The starting design was a helical minibinder of 63 residues that rested its second helix, with some support from its third, against an Actinomycetes protein containing a transcription elongation factor GreA/GreB C-terminal domain. All structures and outcomes described here were computed, and none came from a binding experiment.

Target sequence: MRAEGDQEDWTRHRREVFEAKEQALQAAREAEHEKATAMIREAVARYQAAGIAPVALRARPYRGNGTIRTSLTGWYLKQDRSLAVDDQGRYYVMRVDGSLVARLRGATPEPGMAPLIVGRGARDGDTFRLEELLEMRLQDPVTA

Starting binder: SEIEEIVEELFEKVKDEFPSPEEYEKYKDAFLEMMEDEAEERPMTRERIERIFRKEMEIVLAR

Structure prediction before any mutation:
Amino acid sequence: MRAEGDQEDWTRHRREVFEAKEQALQAAREAEHEKATAMIREAVARYQAAGIAPVALRARPYRGNGTIRTSLTGWYLKQDRSLAVDDQGRYYVMRVDGSLVARLRGATPEPGMAPLIVGRGARDGDTFRLEELLEMRLQDPVTA
Amino acid sequence: SEIEEIVEELFEKVKDEFPSPEEYEKYKDAFLEMMEDEAEERPMTRERIERIFRKEMEIVLAR
């Protein structure tokens, strides 16, 4: 039998399987992001209709205390102000590198991939469906 | 404080690099606050403060 050809075929097969799995995972994340973004946009429209004004968003540094000014305006999703959304349906983790320049001049996080389950991998009491968080903020907005 | 003394020493070396005394004091005070915040999570040695200082000044003084 062709042992060298079998090893090359087996190696190529493993790489192809790995690559296919990576592609499927990325597609799933993007589909989740699209669904979550639609939910955020719907919620923001409800906030605006209810007279819940957006606030200037502040981020926290990864280490240390204090807040860092951002260029973002929107709505916090959690009471600890760790997560926010804007009027375009973008989702933000409100964390930035706490460099000296950031502390003095501000820094703005990039929008992230929006999840349908917030706090995945956390304990049960710290995990929320995005839909539930969005509804909670309609009834109990987080101030600046 | 030991952190404050180290910060004073480091900033004295770059004092003339700033466009005004006001800018100098703003950056020094913010860096001190940053180091004190870092110290709440782990010990801040002179070597670590100096390393962070060099990294930050590379950004701040790049013109």
């Amino acid at each position: 039998m062709r042992a060298e050809g079998d090893q090359e075929d087996w190696t190529r097969h493993r790489r192809e399987v790995f690559e296919a799995k990576e592609q499927a995972l990325q597609a799933a994340r993007e589909a989740e992001h699209e669904k979550a973004t639609a939910m955020i946009r719907e919620a923001v429209a409800r906030y605006q209709a209810a007279g819940i004004a957006p606030v200037a968003l502040r981020a926290r540094p990864y280490r240390g205390n204090g807040t860092i000014r951002t260029s973002l305006t929107g709505w916090y999703l959690k009471q600890d102000r760790s997560l926010a959304v804007d009027d375009q349906g973008r989702y933000y983790v409100m964390r930035v590198d706490g460099s000296l320049v950031a502390r003095l001049r501000g820094a703005t996080p990039e929008p992230g991939m929006a999840p349908l389950i917030v706090g995945r991998g956390a304990r049960d009491g710290d995990t929320f469906r995005l839909e539930e968080l969005l509804e909670m903020r309609l009834q109990d907005p987080v101030t600046a | 404080s030991e952190i404050e003394e180290i910060v004073e020493e480091l900033f004295e070396k770059v004092k003339d690099e700033f466009p005004s005394p006001e800018e100098y004091e703003k950056y020094k005070d913010a860096f001190l606050e940053m180091m004190e915040d870092e110290a709440e999570e782990r010990p801040m040695t002179r070597e670590r403060i100096e390393r962070i200082f060099r990294k930050e000044m590379e950004i701040v003084l790049a013109r």

The target offered a helical patch (L100, V101, R103, L104 and R105), the adjoining S99, and a loop running from R63 to G66. Binder residues Y27, A30, F31 and M34 covered the two leucines, while E56 lay against S99 and L100 and hydrogen-bonded to the L100 backbone. The binder's D37, E38 and E41 faced the loop. Throughout, residues cited with numbers of 63 or above are the target's, and the rest are the binder's.

Step 1, E38Y, was predicted to be helpful. The glutamate had formed a salt bridge with target R63, whereas tyrosine lay against R63 and G64, and D37 gained a hydrogen bond to N65. Covering the loop with a flat ring may have outweighed the lost charge pair. This design became the baseline, the best so far and the parent of the next variant.

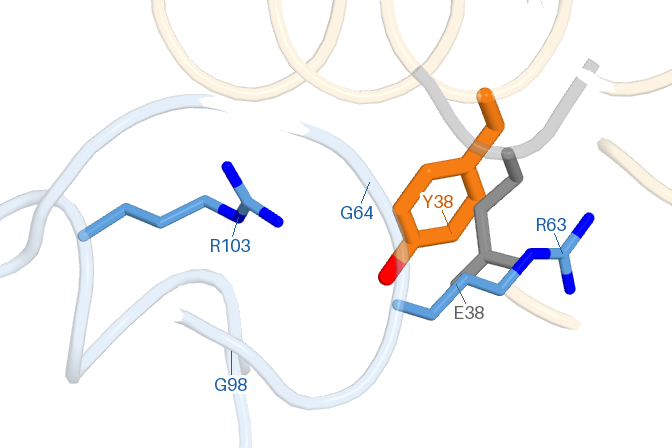
E38Y is shown with the old side chain in gray, the new one in orange, and target R63, G64, G98 and R103 in blue. Dashes in these pictures mark polar contacts in a single prediction; a bond that most other predictions lack is treated as absent in the text.

Step 2, Y27M, ranked worse and was dropped. Methionine touched target L100 and L104 just as tyrosine had, so the contacts alone did not explain the loss. A rigid ring may fit these leucines better than a flexible chain.

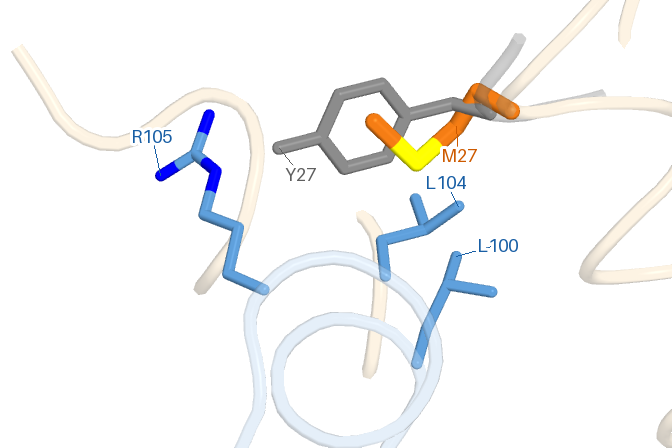
Y27M beside target L100, L104 and R105.

In step 3, M34W+E41D, the modelled interface deteriorated. Tryptophan kept methionine's contacts with target L100 and R103 and added S99. However, the shorter D41 lost the hydrogen bond to the G64 backbone and only grazed N65, while D37 left G64. Neither swap was kept.

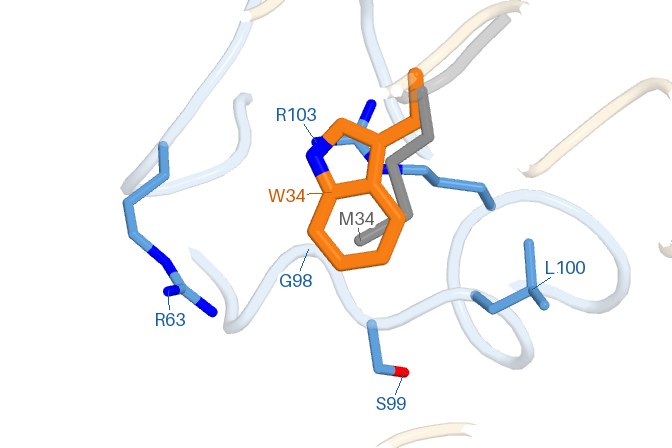
M34W beside target R63, G98, S99, L100 and R103.

Step 4 made M34W alone, which ranked far worse. The ring again reached S99, but D37 lost its contact with G64 and its hydrogen bonds to N65. The added bulk apparently disturbed the neighboring hold on the target loop, and the baseline stood.

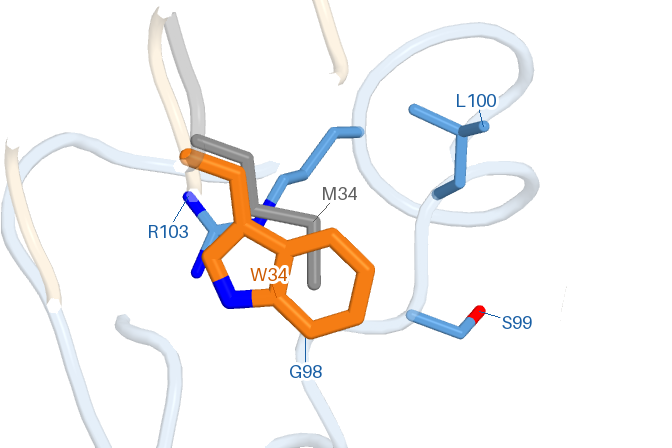
M34W with target G98, S99, L100 and R103.

Step 5, E4R+M34W, was strongly disfavored by the calculation. Position 4, in the first helix, had no lasting contact with the target before or after. D37 shed the same contacts as in step 4, and a new hydrogen bond from its backbone to N65 evidently did not compensate.

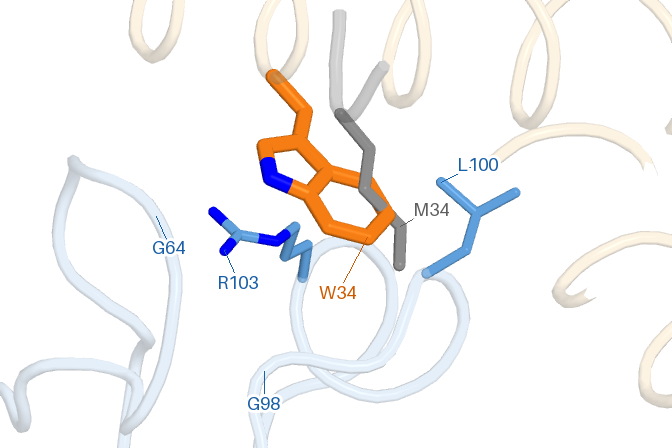
M34W near target G64, G98, L100 and R103.

Step 6, Y27E+A30M+M34R+E56M, was predicted to destabilize the complex severely. The variant could not be placed reliably, leaving its contacts unknown. All four original residues had touched target L100 or L104, and putting charges against those leucines was a plausible cause, though no single swap could be blamed.

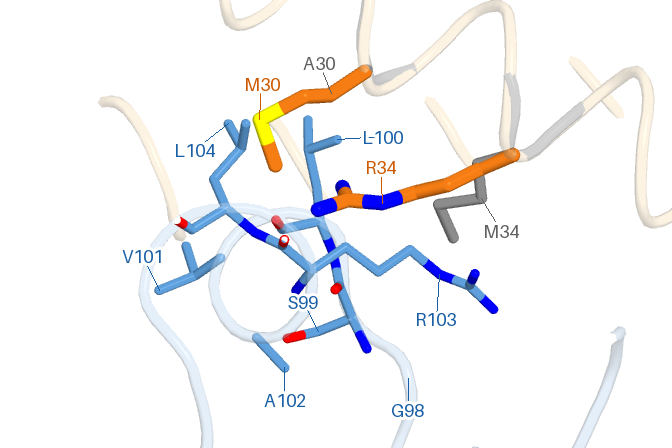
M34R and A30M, overlaid on the baseline pose, with target G98 through L104.

Step 7, Y27W+F31E+M34Q+E56I, ranked far worse, again without a dependable binding geometry. Every replaced residue had touched target L100. Polar groups at 31 and 34 would cover it poorly, and an isoleucine side chain cannot hydrogen-bond to its backbone. The baseline still carried only E38Y.

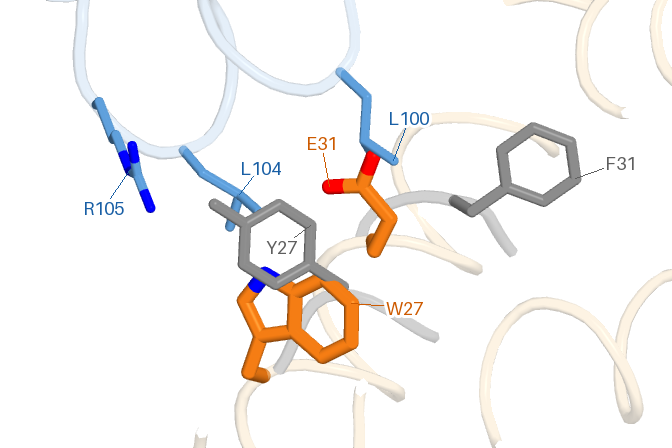
Y27W and F31E, overlaid on the baseline pose, with target L100, L104 and R105.

With step 8, M34W+Y38D+E41D+R42E, the modelled interface improved. D38 exchanged tyrosine's packing for a hydrogen bond to the backbone of target N65, and D41 bonded to N65 instead of G64. R42E removed a positive charge near R63, presumably easing repulsion. W34 lay against L100 and R103, Y27 reached V101, and D37 traded its earlier loop contacts for a bond from its own backbone to N65. Tryptophan, harmful alone, may have been accommodated because the short acids held the loop in a new way. All four swaps entered the baseline, with the credit belonging to the set.

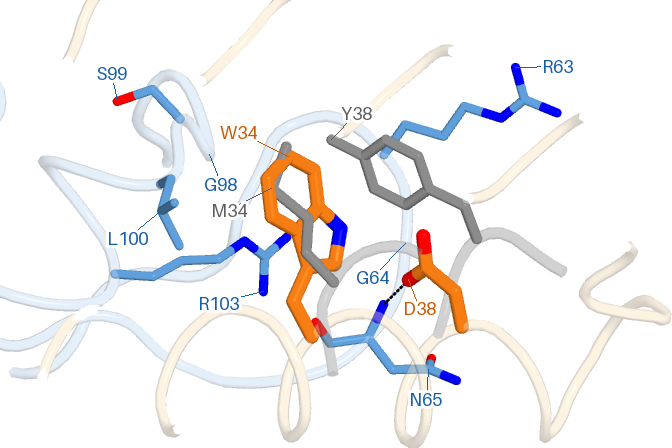
M34W and Y38D with target R63 through N65, G98 through L100, and R103.

Step 9, K26E+E56R, was predicted to be very harmful and yielded no trustworthy structure of the complex. K26 had leaned on target L104, and E56 had bonded to the L100 backbone. Backbone amides near the start of a helix generally suit an acid, so arginine at 56 may have been a poor match.

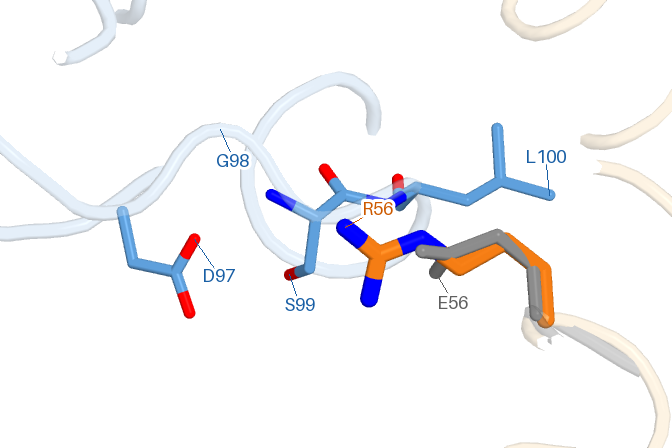
E56R, overlaid on the baseline pose, with target D97 through L100.

Step 10, D38T+E56M, ranked far worse, and the binder's position became uncertain. Both acids had hydrogen-bonded to the target backbone, at N65 and L100 respectively, so the pair may have loosened both parts of the site at once.

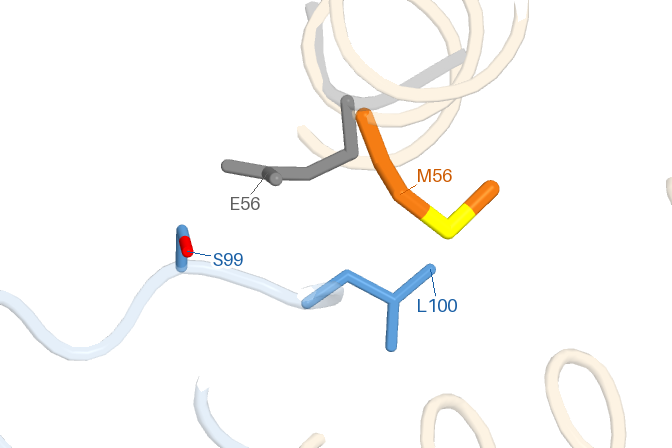
E56M, overlaid on the baseline pose, with target S99 and L100.

In step 11, D38L, the modelled interface deteriorated sharply. Leucine only brushed target R63 and G64 and could not replace aspartate's bond to the N65 backbone. D41 also lost N65 and Y27 lost V101, although W34 gained S99 and D37 recovered its earlier bonds to N65. This isolated swap suggested that D38 organized the arrangement reached in step 8, which remained the baseline.

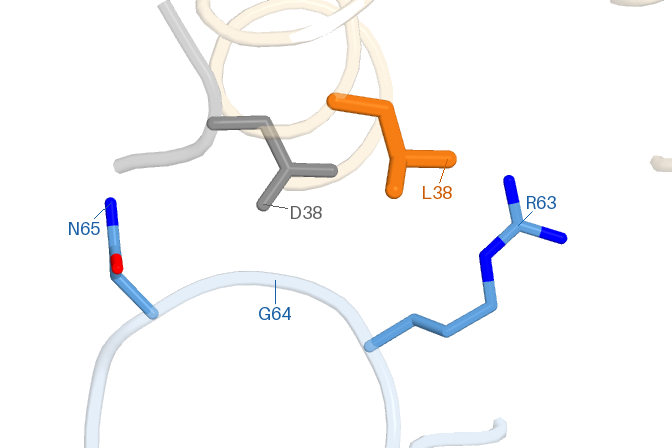
D38L beside target R63, G64 and N65.

Step 12, K26A+D37L, was predicted to stabilize the complex and became the baseline. Alanine still touched target L104, and leucine kept both the packing and the hydrogen bond with N65, so the contacts did not reveal why. That bond used the binder's backbone, however, and replacing the acid may have lowered the cost of shielding position 37 from water. Either swap could have supplied the gain.

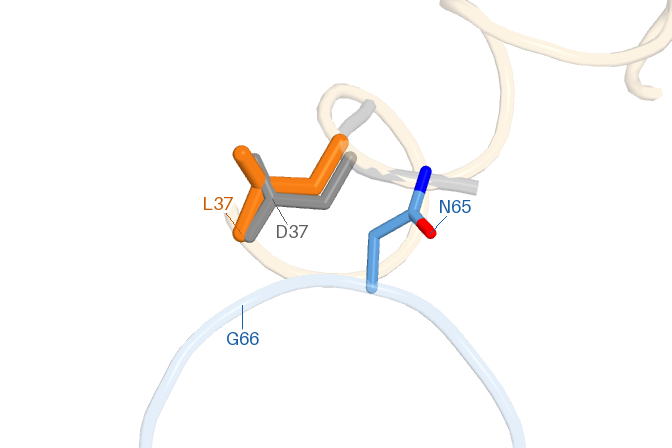
D37L beside target N65 and G66.

Step 13, E23R+L37A+D41E+M57D, was heavily disfavored, with no reliable placement. E23R turned the salt-bridge partner of target R105 into a like charge, L37A and D41E altered residues holding N65, and M57D put an acid at the fringe of L100. Any of these might have contributed.

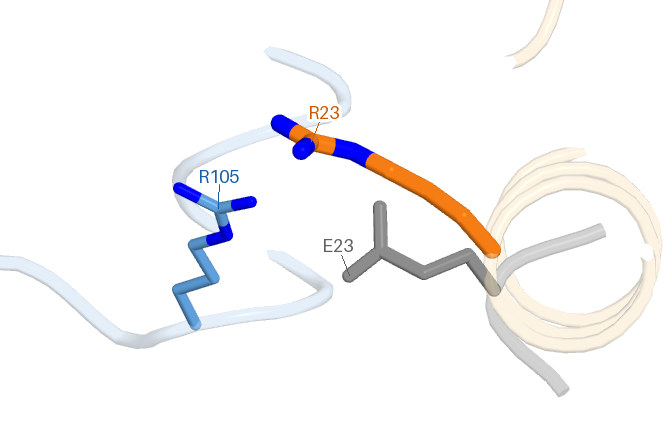
E23R beside target R105.

Step 14, A26N+F31M+L37Y+D38E, ranked worse. N26 and M31 retained the contacts with target L104 and L100, Y37 added G66, and E38 added G64, while the bonds from 37 and 38 to N65 survived. The contacts gave no clear cause, and touching more of the loop was not enough to displace the baseline.

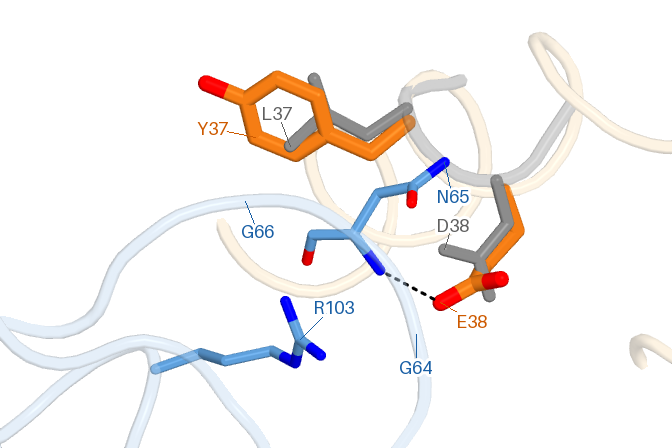
L37Y and D38E with target G64, N65, G66 and R103.

Step 15, Y27Q+D38N+D41I+I59L, was predicted to be highly destabilizing and left the binding mode unresolved. Y27 had spanned target L100, V101 and L104 while hydrogen-bonding to R105, a dual role that glutamine would probably fill poorly. The swaps at 38 and 41 also changed partners of N65, whereas I59 had scarcely reached V101.

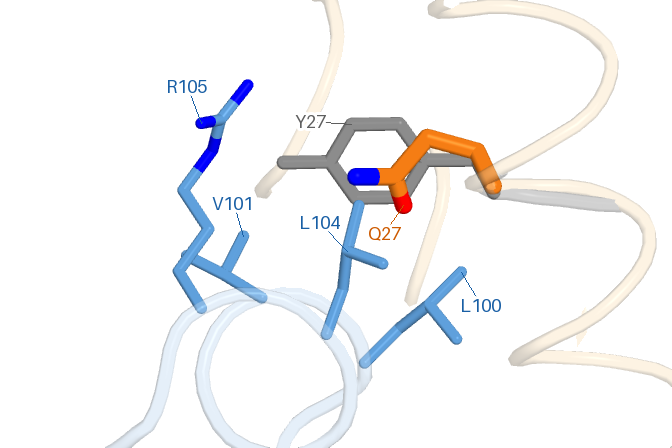
Y27Q, overlaid on the baseline pose, with target L100, V101, L104 and R105.

Step 16, E23D+Y27R+F31Y+L37R, ranked far worse and produced no credible docking. Arginine at 27 would bring a positive charge to the target's leucines and R105. The shorter acid at 23, the hydroxyl near L100 and the charge at 37 were other possible burdens.

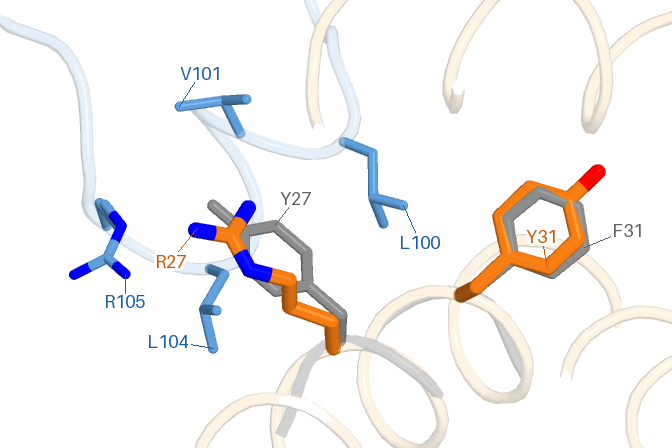
Y27R and F31Y, overlaid on the baseline pose, with target L100, V101, L104 and R105.

Step 17, P21L+W34M+D38E+R48A, was strongly disfavored, and no settled pose emerged. Restoring the starting residues at 34 and 38 may have undone the fit to target L100, R103 and N65 established in step 8. P21 and R48 had made no persistent target contact, but their replacement could have affected the binder's own fold.

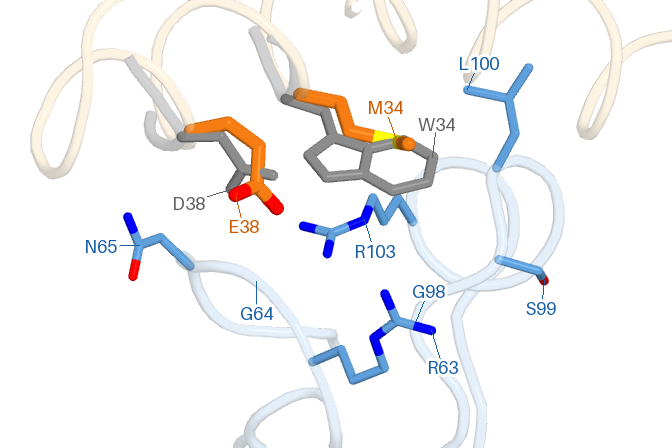
W34M and D38E with target R63 through N65, G98 through L100, and R103.

The best design overall was the baseline from step 12, which differed from the start by K26A+M34W+D37L+E38D+E41D+R42E. It ranked far better than the starting design, and its interface was predicted with confidence.

Final binder: SEIEEIVEELFEKVKDEFPSPEEYEAYKDAFLEWMELDAEDEPMTRERIERIFRKEMEIVLAR

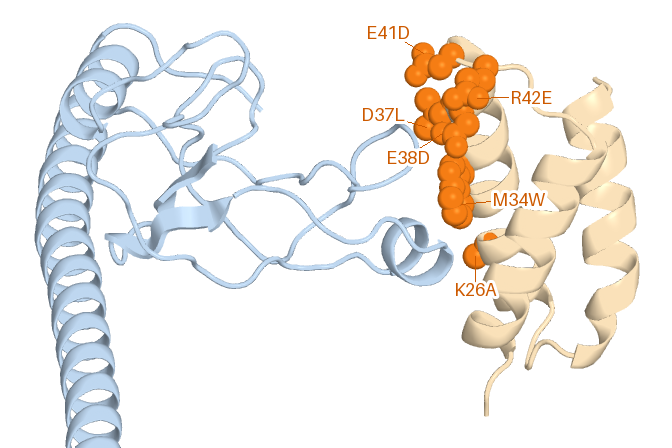
The final complex is shown with the target in pale blue, the binder in pale orange, and side chains that differ from the start as orange spheres.

Against this target, the predictions favored a nonpolar cover for L100, V101 and L104, built from the binder's aromatic Y27, F31 and W34 and its small A26 and A30. Acids flanked that cover, with E23 pairing with target R105, and E56 bonding to the L100 backbone and pairing with R63. At target N65, the preferred set was leucine at 37 and short, hydrogen-bonding aspartates at 38 and 41, with no positive charge at 42. Tryptophan at 34 was favored only together with the changes at 38, 41 and 42.

Single swaps argued against methionine at 27 and leucine at 38. Combined swaps argued, less specifically, against placing new charges on the target's leucines, facing its arginines with positive residues, or giving up the glutamate at 56.